Nanobody design against a DksA/TraR zinc finger protein

The surface this nanobody covers is mostly helical, with charged side chains surrounding a few hydrophobic ones, and includes a loop bearing phenylalanine and proline. It belongs to the target, a zinc finger DksA/TraR C4-type domain-containing protein from Candidatus Woykebacteria. All structures and binding effects here are computed, not measured.

Target sequence: MEELKKQLLEEEQDLEKQLAIYKSEDSLLATDQNIANTFEDDVTDAEVHDRIVAIRSELKRRRAEVREALAKIDKGTYGVCDSCGKKIGKDRLAAFPSAEFCFECEQKRK

Starting binder: EVQLVESGGGVVQPGGSLRLSCVASRIDVITNPMAWYRQTPGNQRDWLATIHVGGRTTYADSVKGRFTVSRDNAKNTVYLQMNSLRPEDTALYYCRDPRGGYWGQGTLVTVSS

Backbone model:
Amino acid sequence: MEELKKQLLEEEQDLEKQLAIYKSEDSLLATDQNIANTFEDDVTDAEVHDRIVAIRSELKRRRAEVREALAKIDKGTYGVCDSCGKKIGKDRLAAFPSAEFCFECEQKRK
Amino acid sequence: EVQLVESGGGVVQPGGSLRLSCVASRIDVITNPMAWYRQTPGNQRDWLATIHVGGRTTYADSVKGRFTVSRDNAKNTVYLQMNSLRPEDTALYYCRDPRGGYWGQGTLVTVSS
């Protein structure tokens, strides 16, 4: 539990750093040329902008997942599937500490 | 459908090194965690390493210090660098999206003299 909490706190900090990188197209171009280079050379400026907006949206969702997992640790409910109430498997939590759902419930949601 | 294609497996001597690749389609490695597993005959798949959305990596004790996971966001690819290989590392290696449970087909690594 203490090790998983430490990992989640570090993941939250890493997500904050990534969100800052994607906060502005001008900041992205000025501070991290490699991020700009992750897009294909023939992609238009509008397509790059749409990509950055989508990335930021998903990173915010991942941050919310990490924050919820941290809140569950404080409440004593960490590792319980939000859909079915069963315990999430240890292997799944080792690979993905912020998991909200067991594997079976995650499959049903997709 | 999400598709994960592992490659880079082969035959290597003990103490050698090998880099595995996992090319992802219809899932973005920037915004999803990606993990490596391996399987020996008659056993379940063992988790080895995860690269988390924020870029932090975590490892099973059995491979910590020898294996390194990384990603190339431009190529939507995750790598597993394996160093100091041992005969017991012989296995079929898989990458996985641990959120959705998708598996690749695997790539075989054989460590033998």
């Amino acid at each position: 539990m203490e090790e998983l909490k430490k990992q989640l706190l570090e993941e939250e900090q890493d997500l904050e750093k990534q969100l800052a990188i994607y906060k502005s197209e001008d900041s992205l171009l000025a501070t991290d040329q490699n991020i700009a280079n992750t897009f294909e050379d023939d992609v238009t400026d509008a397509e790059v902008h749409d990509r950055i907006v989508a990335i930021r949206s998903e990173l915010k969702r991942r941050r919310a997942e990490v924050r919820e997992a941290l809140a569950k640790i404080d409440k004593g409910t960490y590792g319980v599937c939000d859909s079915c109430g069963k315990k999430i498997g240890k292997d799944r939590l080792a690979a993905f500490p912020s998991a909200e759902f067991c594997f079976e419930c995650e499959q049903k949601r997709k | 459908e999400v598709q994960l294609v592992e490659s880079g497996g082969g035959v290597v001597q003990p103490g050698g090194s090998l880099r595995l690749s996992c090319v992802a389609s219809r899932i973005d490695v920037i915004t999803n965690p990606m993990a490596w597993y391996r399987q020996t005959p008659g056993n379940q798949r063992d988790w080895l390493a995860t690269i988390h959305v924020g870029g932090r990596t975590t490892y099973a004790d059995s491979v910590k210090g020898r294996f390194t996971v990384s990603r190339d966001n431009a190529k939507n690819t995750v790598y597993l660098q394996m160093n100091s290989l041992r005969p017991e590392d012989t296995a079929l290696y898989y990458c996985r999206d641990p959120r959705g449970g998708y598996w690749g087909q695997g790539t075989l690594v054989t460590v033998s003299s």

Residues are numbered sequentially along each chain, without an antibody numbering scheme. Each round mutates the parent sequence, meaning the best design so far.

Problem: With T to D at position 31 and G to K at position 100, does the binder retain less predicted affinity than the parent sequence?

Solution: Yes, it retains less, and both mutations are dropped. In CDR1, T31 rests against target I55 and E58, with a backbone hydrogen bond to R62. The variant sits differently, with D31 forming a salt bridge to target R63 and a backbone hydrogen bond to R67. In CDR3, K100 finds no lasting partner. Either new charge could be responsible.

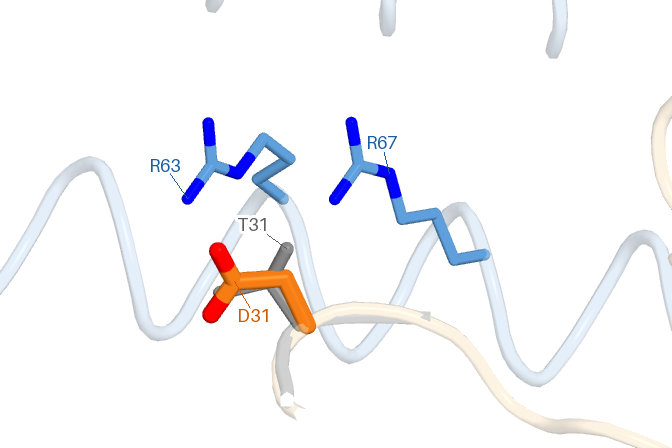
T to D at position 31 near target R63 and R67, with the old binder overlaid on the new pose (old side chain gray, new orange, target residues blue). The close-ups each come from a single predicted structure, whose polar contacts are dashed; only those that persist from model to model count as bonds in the text.

Problem: Can you say whether H to F at position 52 with G to W at position 100 hurts or helps predicted binding?

Solution: It helps, and both mutations enter the parent sequence. In CDR2, F52 keeps histidine's contact with target P97 and adds E11. Binder W100 lies against target K110, which glycine only grazes. Binder R56 gains a hydrogen bond to the target's Q7 backbone, while binder I30, T50 and V53 lose some packing. Either ring may help by covering the carbon stretch of a charged side chain.

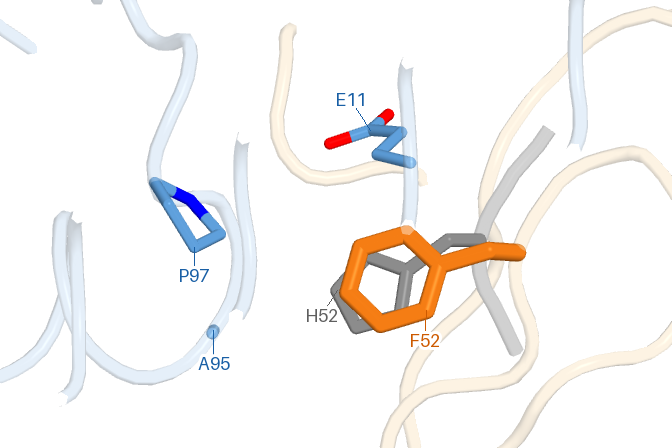
H to F at position 52, with target E11, A95 and P97.

Problem: Does T to A at position 57 with W to Q at position 100 help or hurt?

Solution: It helps predicted binding greatly, and both are kept. Binder position 57 has no stable target contact before or after. Q100 trades tryptophan's packing against target K110 for a backbone hydrogen bond to it. That exchange alone hardly explains so large a gain.

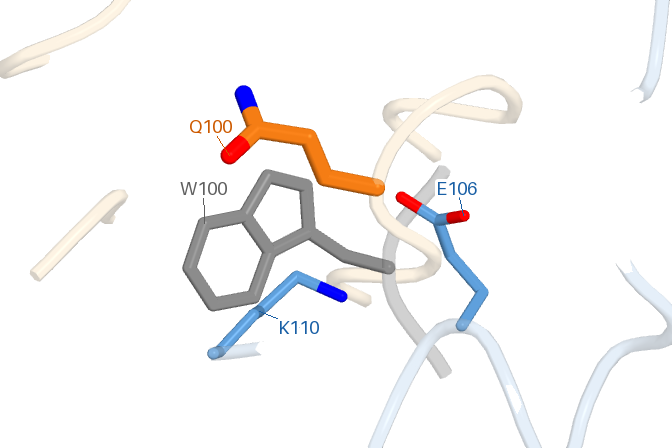
W to Q at position 100, with target E106 and K110.

Problem: Does R to Y at position 96 make this binder stickier?

Solution: Yes, it is predicted to be stickier, and the mutation is kept. Both CDR3 side chains lie against target F103. Tyrosine may be the better partner for that aromatic ring, and it removes a positive charge. Elsewhere, binder R99 gains a salt bridge to target E58, binder P33 and V53 gain packing, and binder T31 loses its backbone bond to target R62.

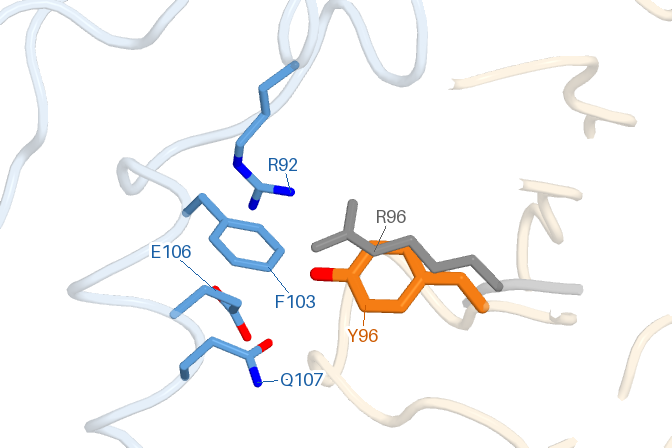
R to Y at position 96, with target R92, F103, E106 and Q107.

Problem: How does binding shift, if at all, with I to L at position 30 and T to V at position 31?

Solution: Predicted binding doesn't shift appreciably, so the parent sequence stays. Binder L30 keeps target I55 but loses Y22. V31, shaped much like threonine, touches the same target I55, E58 and L59, suggesting that the hydroxyl is dispensable.

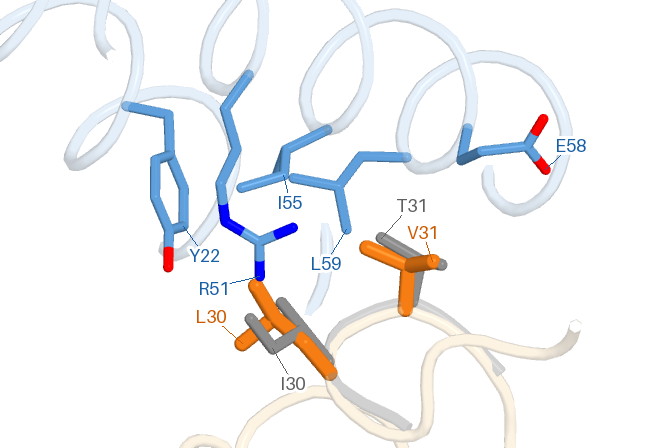
I to L at position 30 and T to V at position 31, with target Y22, I55, E58 and L59.

Problem: Does the variant with T to Y at position 31 and V to H at position 53 retain less predicted affinity?

Solution: Yes, far less. Binder Y31 reaches no new partners despite its bulk. At position 53, valine touches target L15 and Q18, whereas histidine meets L15 and the charged E11, D14 and R62. Either ring may crowd its site.

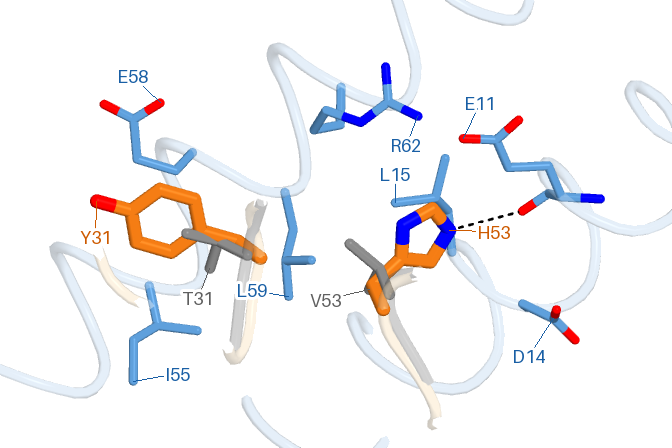
T to Y at position 31 and V to H at position 53, with target L15, I55, L59 and R62.

Problem: Would you say G to S at position 101 hurts or helps modelled binding?

Solution: Neither, so glycine stays. Serine keeps the backbone hydrogen bond to target K110, touches E106 and Q107, and hydrogen-bonds to Q107. These extra contacts bring no evident benefit, perhaps because water serves those polar groups equally well.

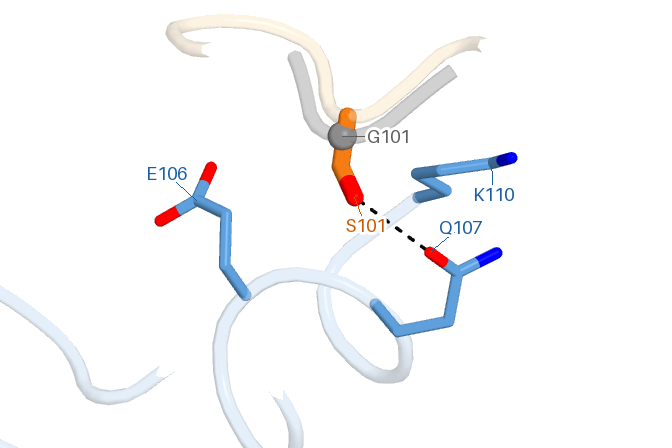
G to S at position 101, with target E106, Q107 and K110.

Problem: Does R to K at position 56 with Y to L at position 102 help or hurt?

Solution: It hurts predicted binding badly. Binder R56 forms salt bridges with target E10 and D14, while lysine, lacking arginine's broad guanidinium group, holds only E10. Binder L102 also loses tyrosine's contact with target K110. The two losses cannot be separated.

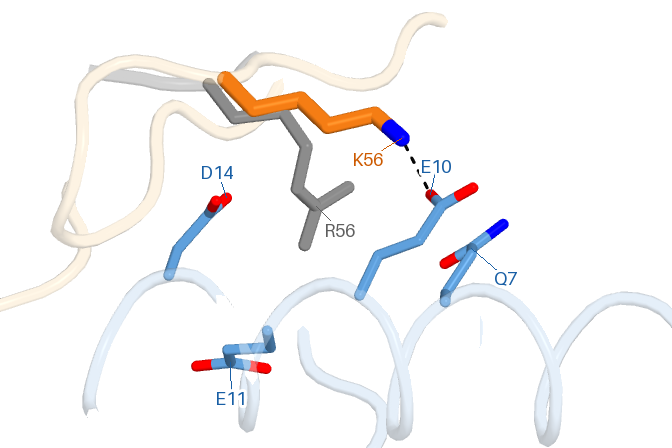
R to K at position 56, with target E10 and D14.

Problem: Do I to M at position 30 and T to M at position 50 make the binder stickier?

Solution: No, it is predicted to be far less sticky. In the parent sequence, I30 touches target Y22 and I55, and binder T50 hydrogen-bonds to the backbone of target A95. Methionine has no hydroxyl for that bond, but the variant cannot be placed reliably, so its contacts are unknown.

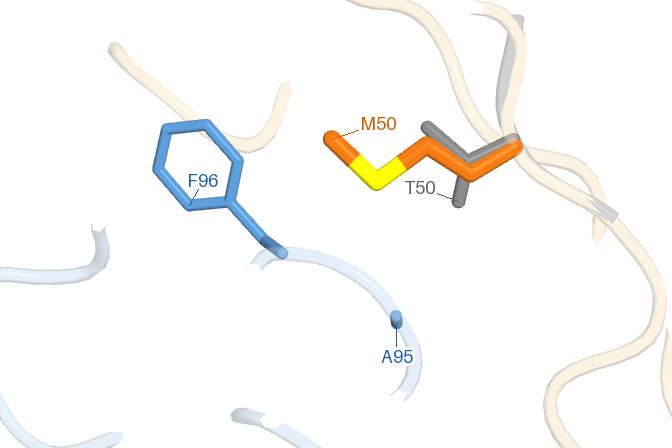
T to M at position 50, overlaid on the parent pose, with target A95 and F96.

Problem: What shift in binding, if any, follows P to E at position 33 and P to L at position 98?

Solution: Predicted binding shifts sharply downward. Both new residues still touch target F96. Binder E33 gains a salt bridge to target R62 but sits near the like-charged E11, and binder L98 loses the backbone hydrogen bond to target R92. Repulsion, the lost bond or looser loops without proline could each contribute.

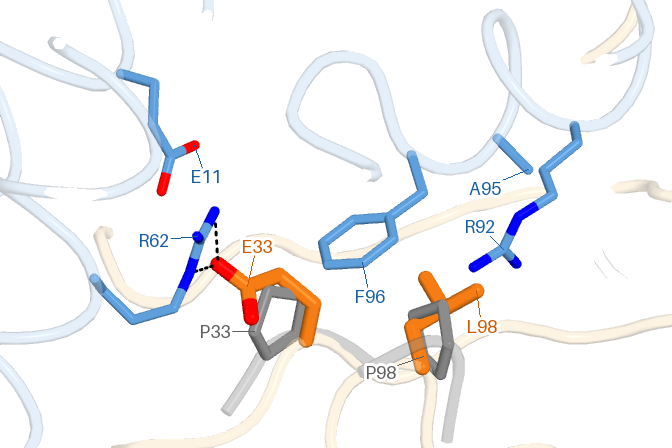
P to E at position 33 and P to L at position 98, with target E11, R62, R92 and F96.

Problem: With T to Q at position 31 and R to W at position 99, does the binder retain less computed affinity?

Solution: Yes, far less, and no dependable pose emerges. Binder R99 lies against target R62 and F96 and forms salt bridges with E58 and E65. Tryptophan cannot replace those bridges, although the longer side chain at position 31 may also matter.

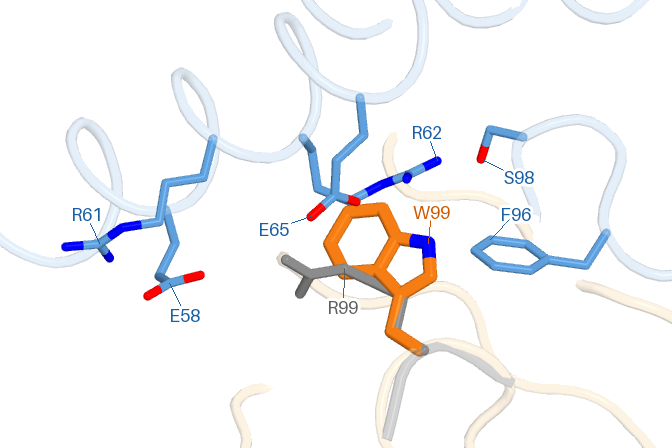
R to W at position 99, overlaid on the parent pose, with target E58, R62, E65 and F96.

Problem: Can you say whether I to W at position 30 with T to V at position 50 hurts or helps?

Solution: It severely hurts predicted binding. Binder W30 hydrogen-bonds to target Y22, but its neighbor T31 loses contact with target I55. Binder V50 touches target A95 without threonine's hydrogen bond. Bulk at one site and a missing hydroxyl at the other are both plausible causes.

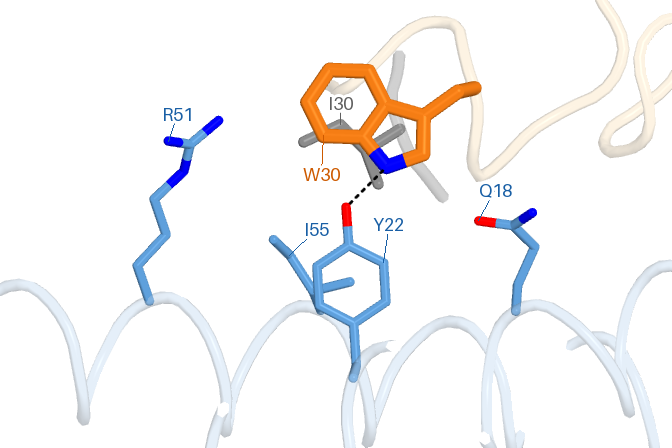
I to W at position 30, with target Y22 and I55.

Problem: Does R to G at position 56 with T to R at position 58 help or hurt?

Solution: It hurts predicted binding. Glycine gives up the salt bridges to target E10 and D14. Where threonine only brushes the target, binder R58 meets target Q7 and P97 and hydrogen-bonds to the A94 backbone, apparently without making up the loss.

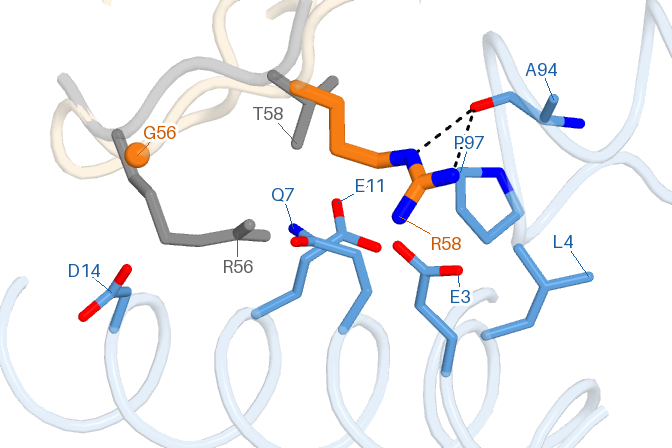
R to G at position 56 and T to R at position 58, with target Q7, D14, A94 and P97.

Problem: Do G to R at position 54 and R to L at position 56 make the binder stickier?

Solution: No, it is modelled as far less sticky, and its placement is uncertain. Leucine cannot form salt bridges with target E10 and D14, and an arginine at binder position 54 appears to be no substitute.

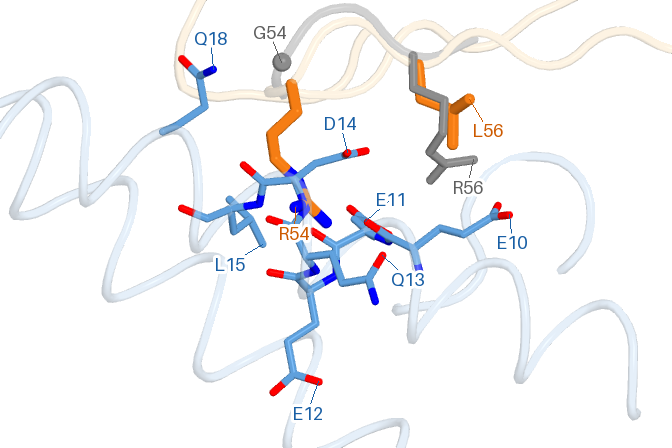
G to R at position 54 and R to L at position 56, overlaid on the parent pose, with target E10, D14 and Q18.

Problem: How does binding shift, if at all, with I to F at position 30 and G to Y at position 54?

Solution: The prediction shifts steeply downward. Binder F30 adds target Q18 to its contacts, and binder Y54 spreads over target D14, K17 and Q18, where glycine only skims Q18. However, binder D28 loses its salt bridge to target R51, and binder T31 loses target I55. The rings may displace CDR1.

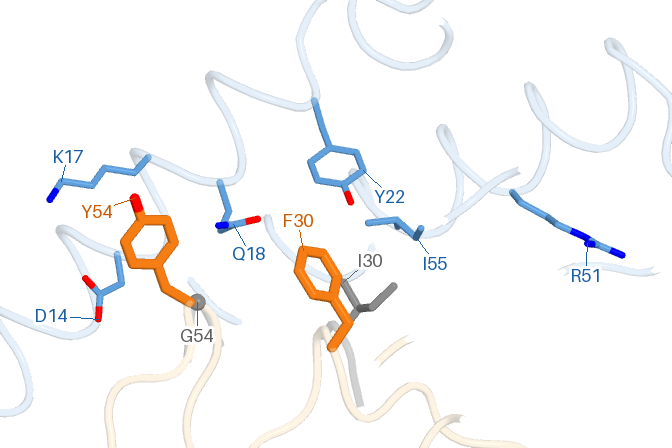
I to F at position 30 and G to Y at position 54, with target K17, Q18, Y22, R51 and I55.

Problem: Does the variant with T to Y at position 58 retain less predicted affinity?

Solution: No, it retains about the same, and the parent sequence stays. Tyrosine turns a glancing contact into packing against target Q7 and a hydrogen bond to E10. This position seems to have room to spare.

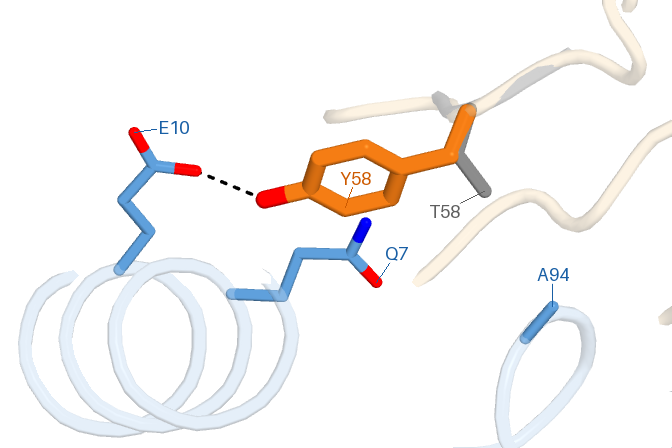
T to Y at position 58, with target Q7, E10 and A94.

Problem: Would you say P to G at position 33 hurts or helps?

Solution: It hurts predicted binding greatly. Glycine loses proline's contacts with target R62 and F96, and binder I30 comes away from target I55. Proline probably both fills this spot and holds CDR1 in shape.

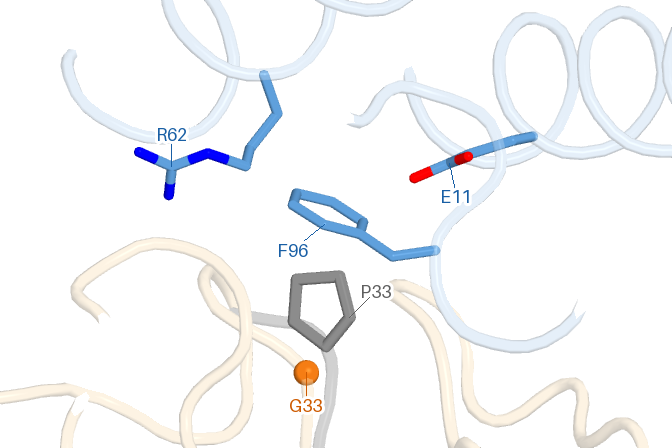
P to G at position 33, with target E11, R62 and F96.

Problem: Does T to W at position 50 help or hurt?

Solution: It hurts predicted binding severely, leaving no trustworthy pose. Like methionine and valine, tryptophan lacks the hydroxyl that bonds to the target's A95 backbone, and it may also be too large.

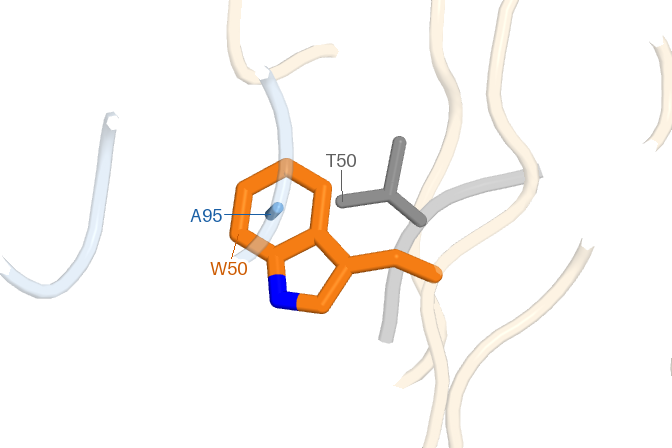
T to W at position 50, overlaid on the parent pose, with target A95.

The best design comes from round 4 and is predicted to bind far better than the start, with a confidently modelled interface. It carries H to F at position 52, T to A at position 57, R to Y at position 96 and G to Q at position 100.

Final binder: EVQLVESGGGVVQPGGSLRLSCVASRIDVITNPMAWYRQTPGNQRDWLATIFVGGRATYADSVKGRFTVSRDNAKNTVYLQMNSLRPEDTALYYCYDPRQGYWGQGTLVTVSS

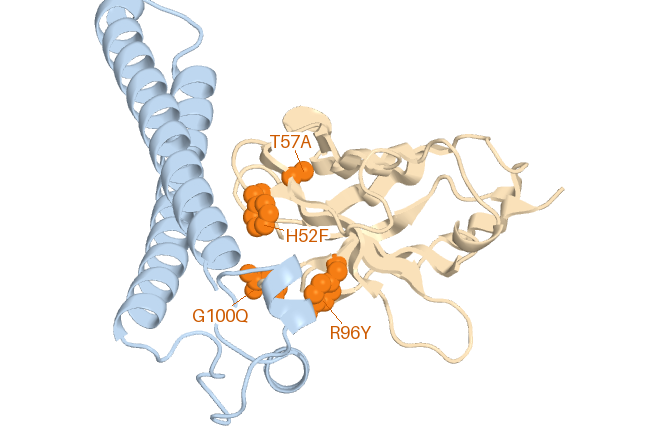
The final complex, with the target pale blue, the binder pale orange and side chains that differ from the start as orange spheres.

The predictions favor charged binder residues facing opposite target charges: R56 for target E10 and D14, R99 for target E58 and E65, and D28 for target R51. They favor modest side chains at binder positions 30, 31 and 53, against target Y22, I55, L59 and L15. Around target A95 and F96, they favor the binder's small hydrogen-bonding T50 and rigid P33 and P98.

Aromatic binder residues F52 and Y96 appear to suit target P97 and F103, respectively. Only Y96 shows its benefit in isolation, since F52, A57 and Q100 each arrive with another mutation. Binder positions 58 and 101 tolerate the single mutations tried, without predicted gain.

The predictions disfavor variants that replace binder P33, T50, R56 or R99, or put rings at positions 30, 31, 53 or 54, though much of that evidence comes from paired mutations. Extra contacts alone do not ensure better predicted binding.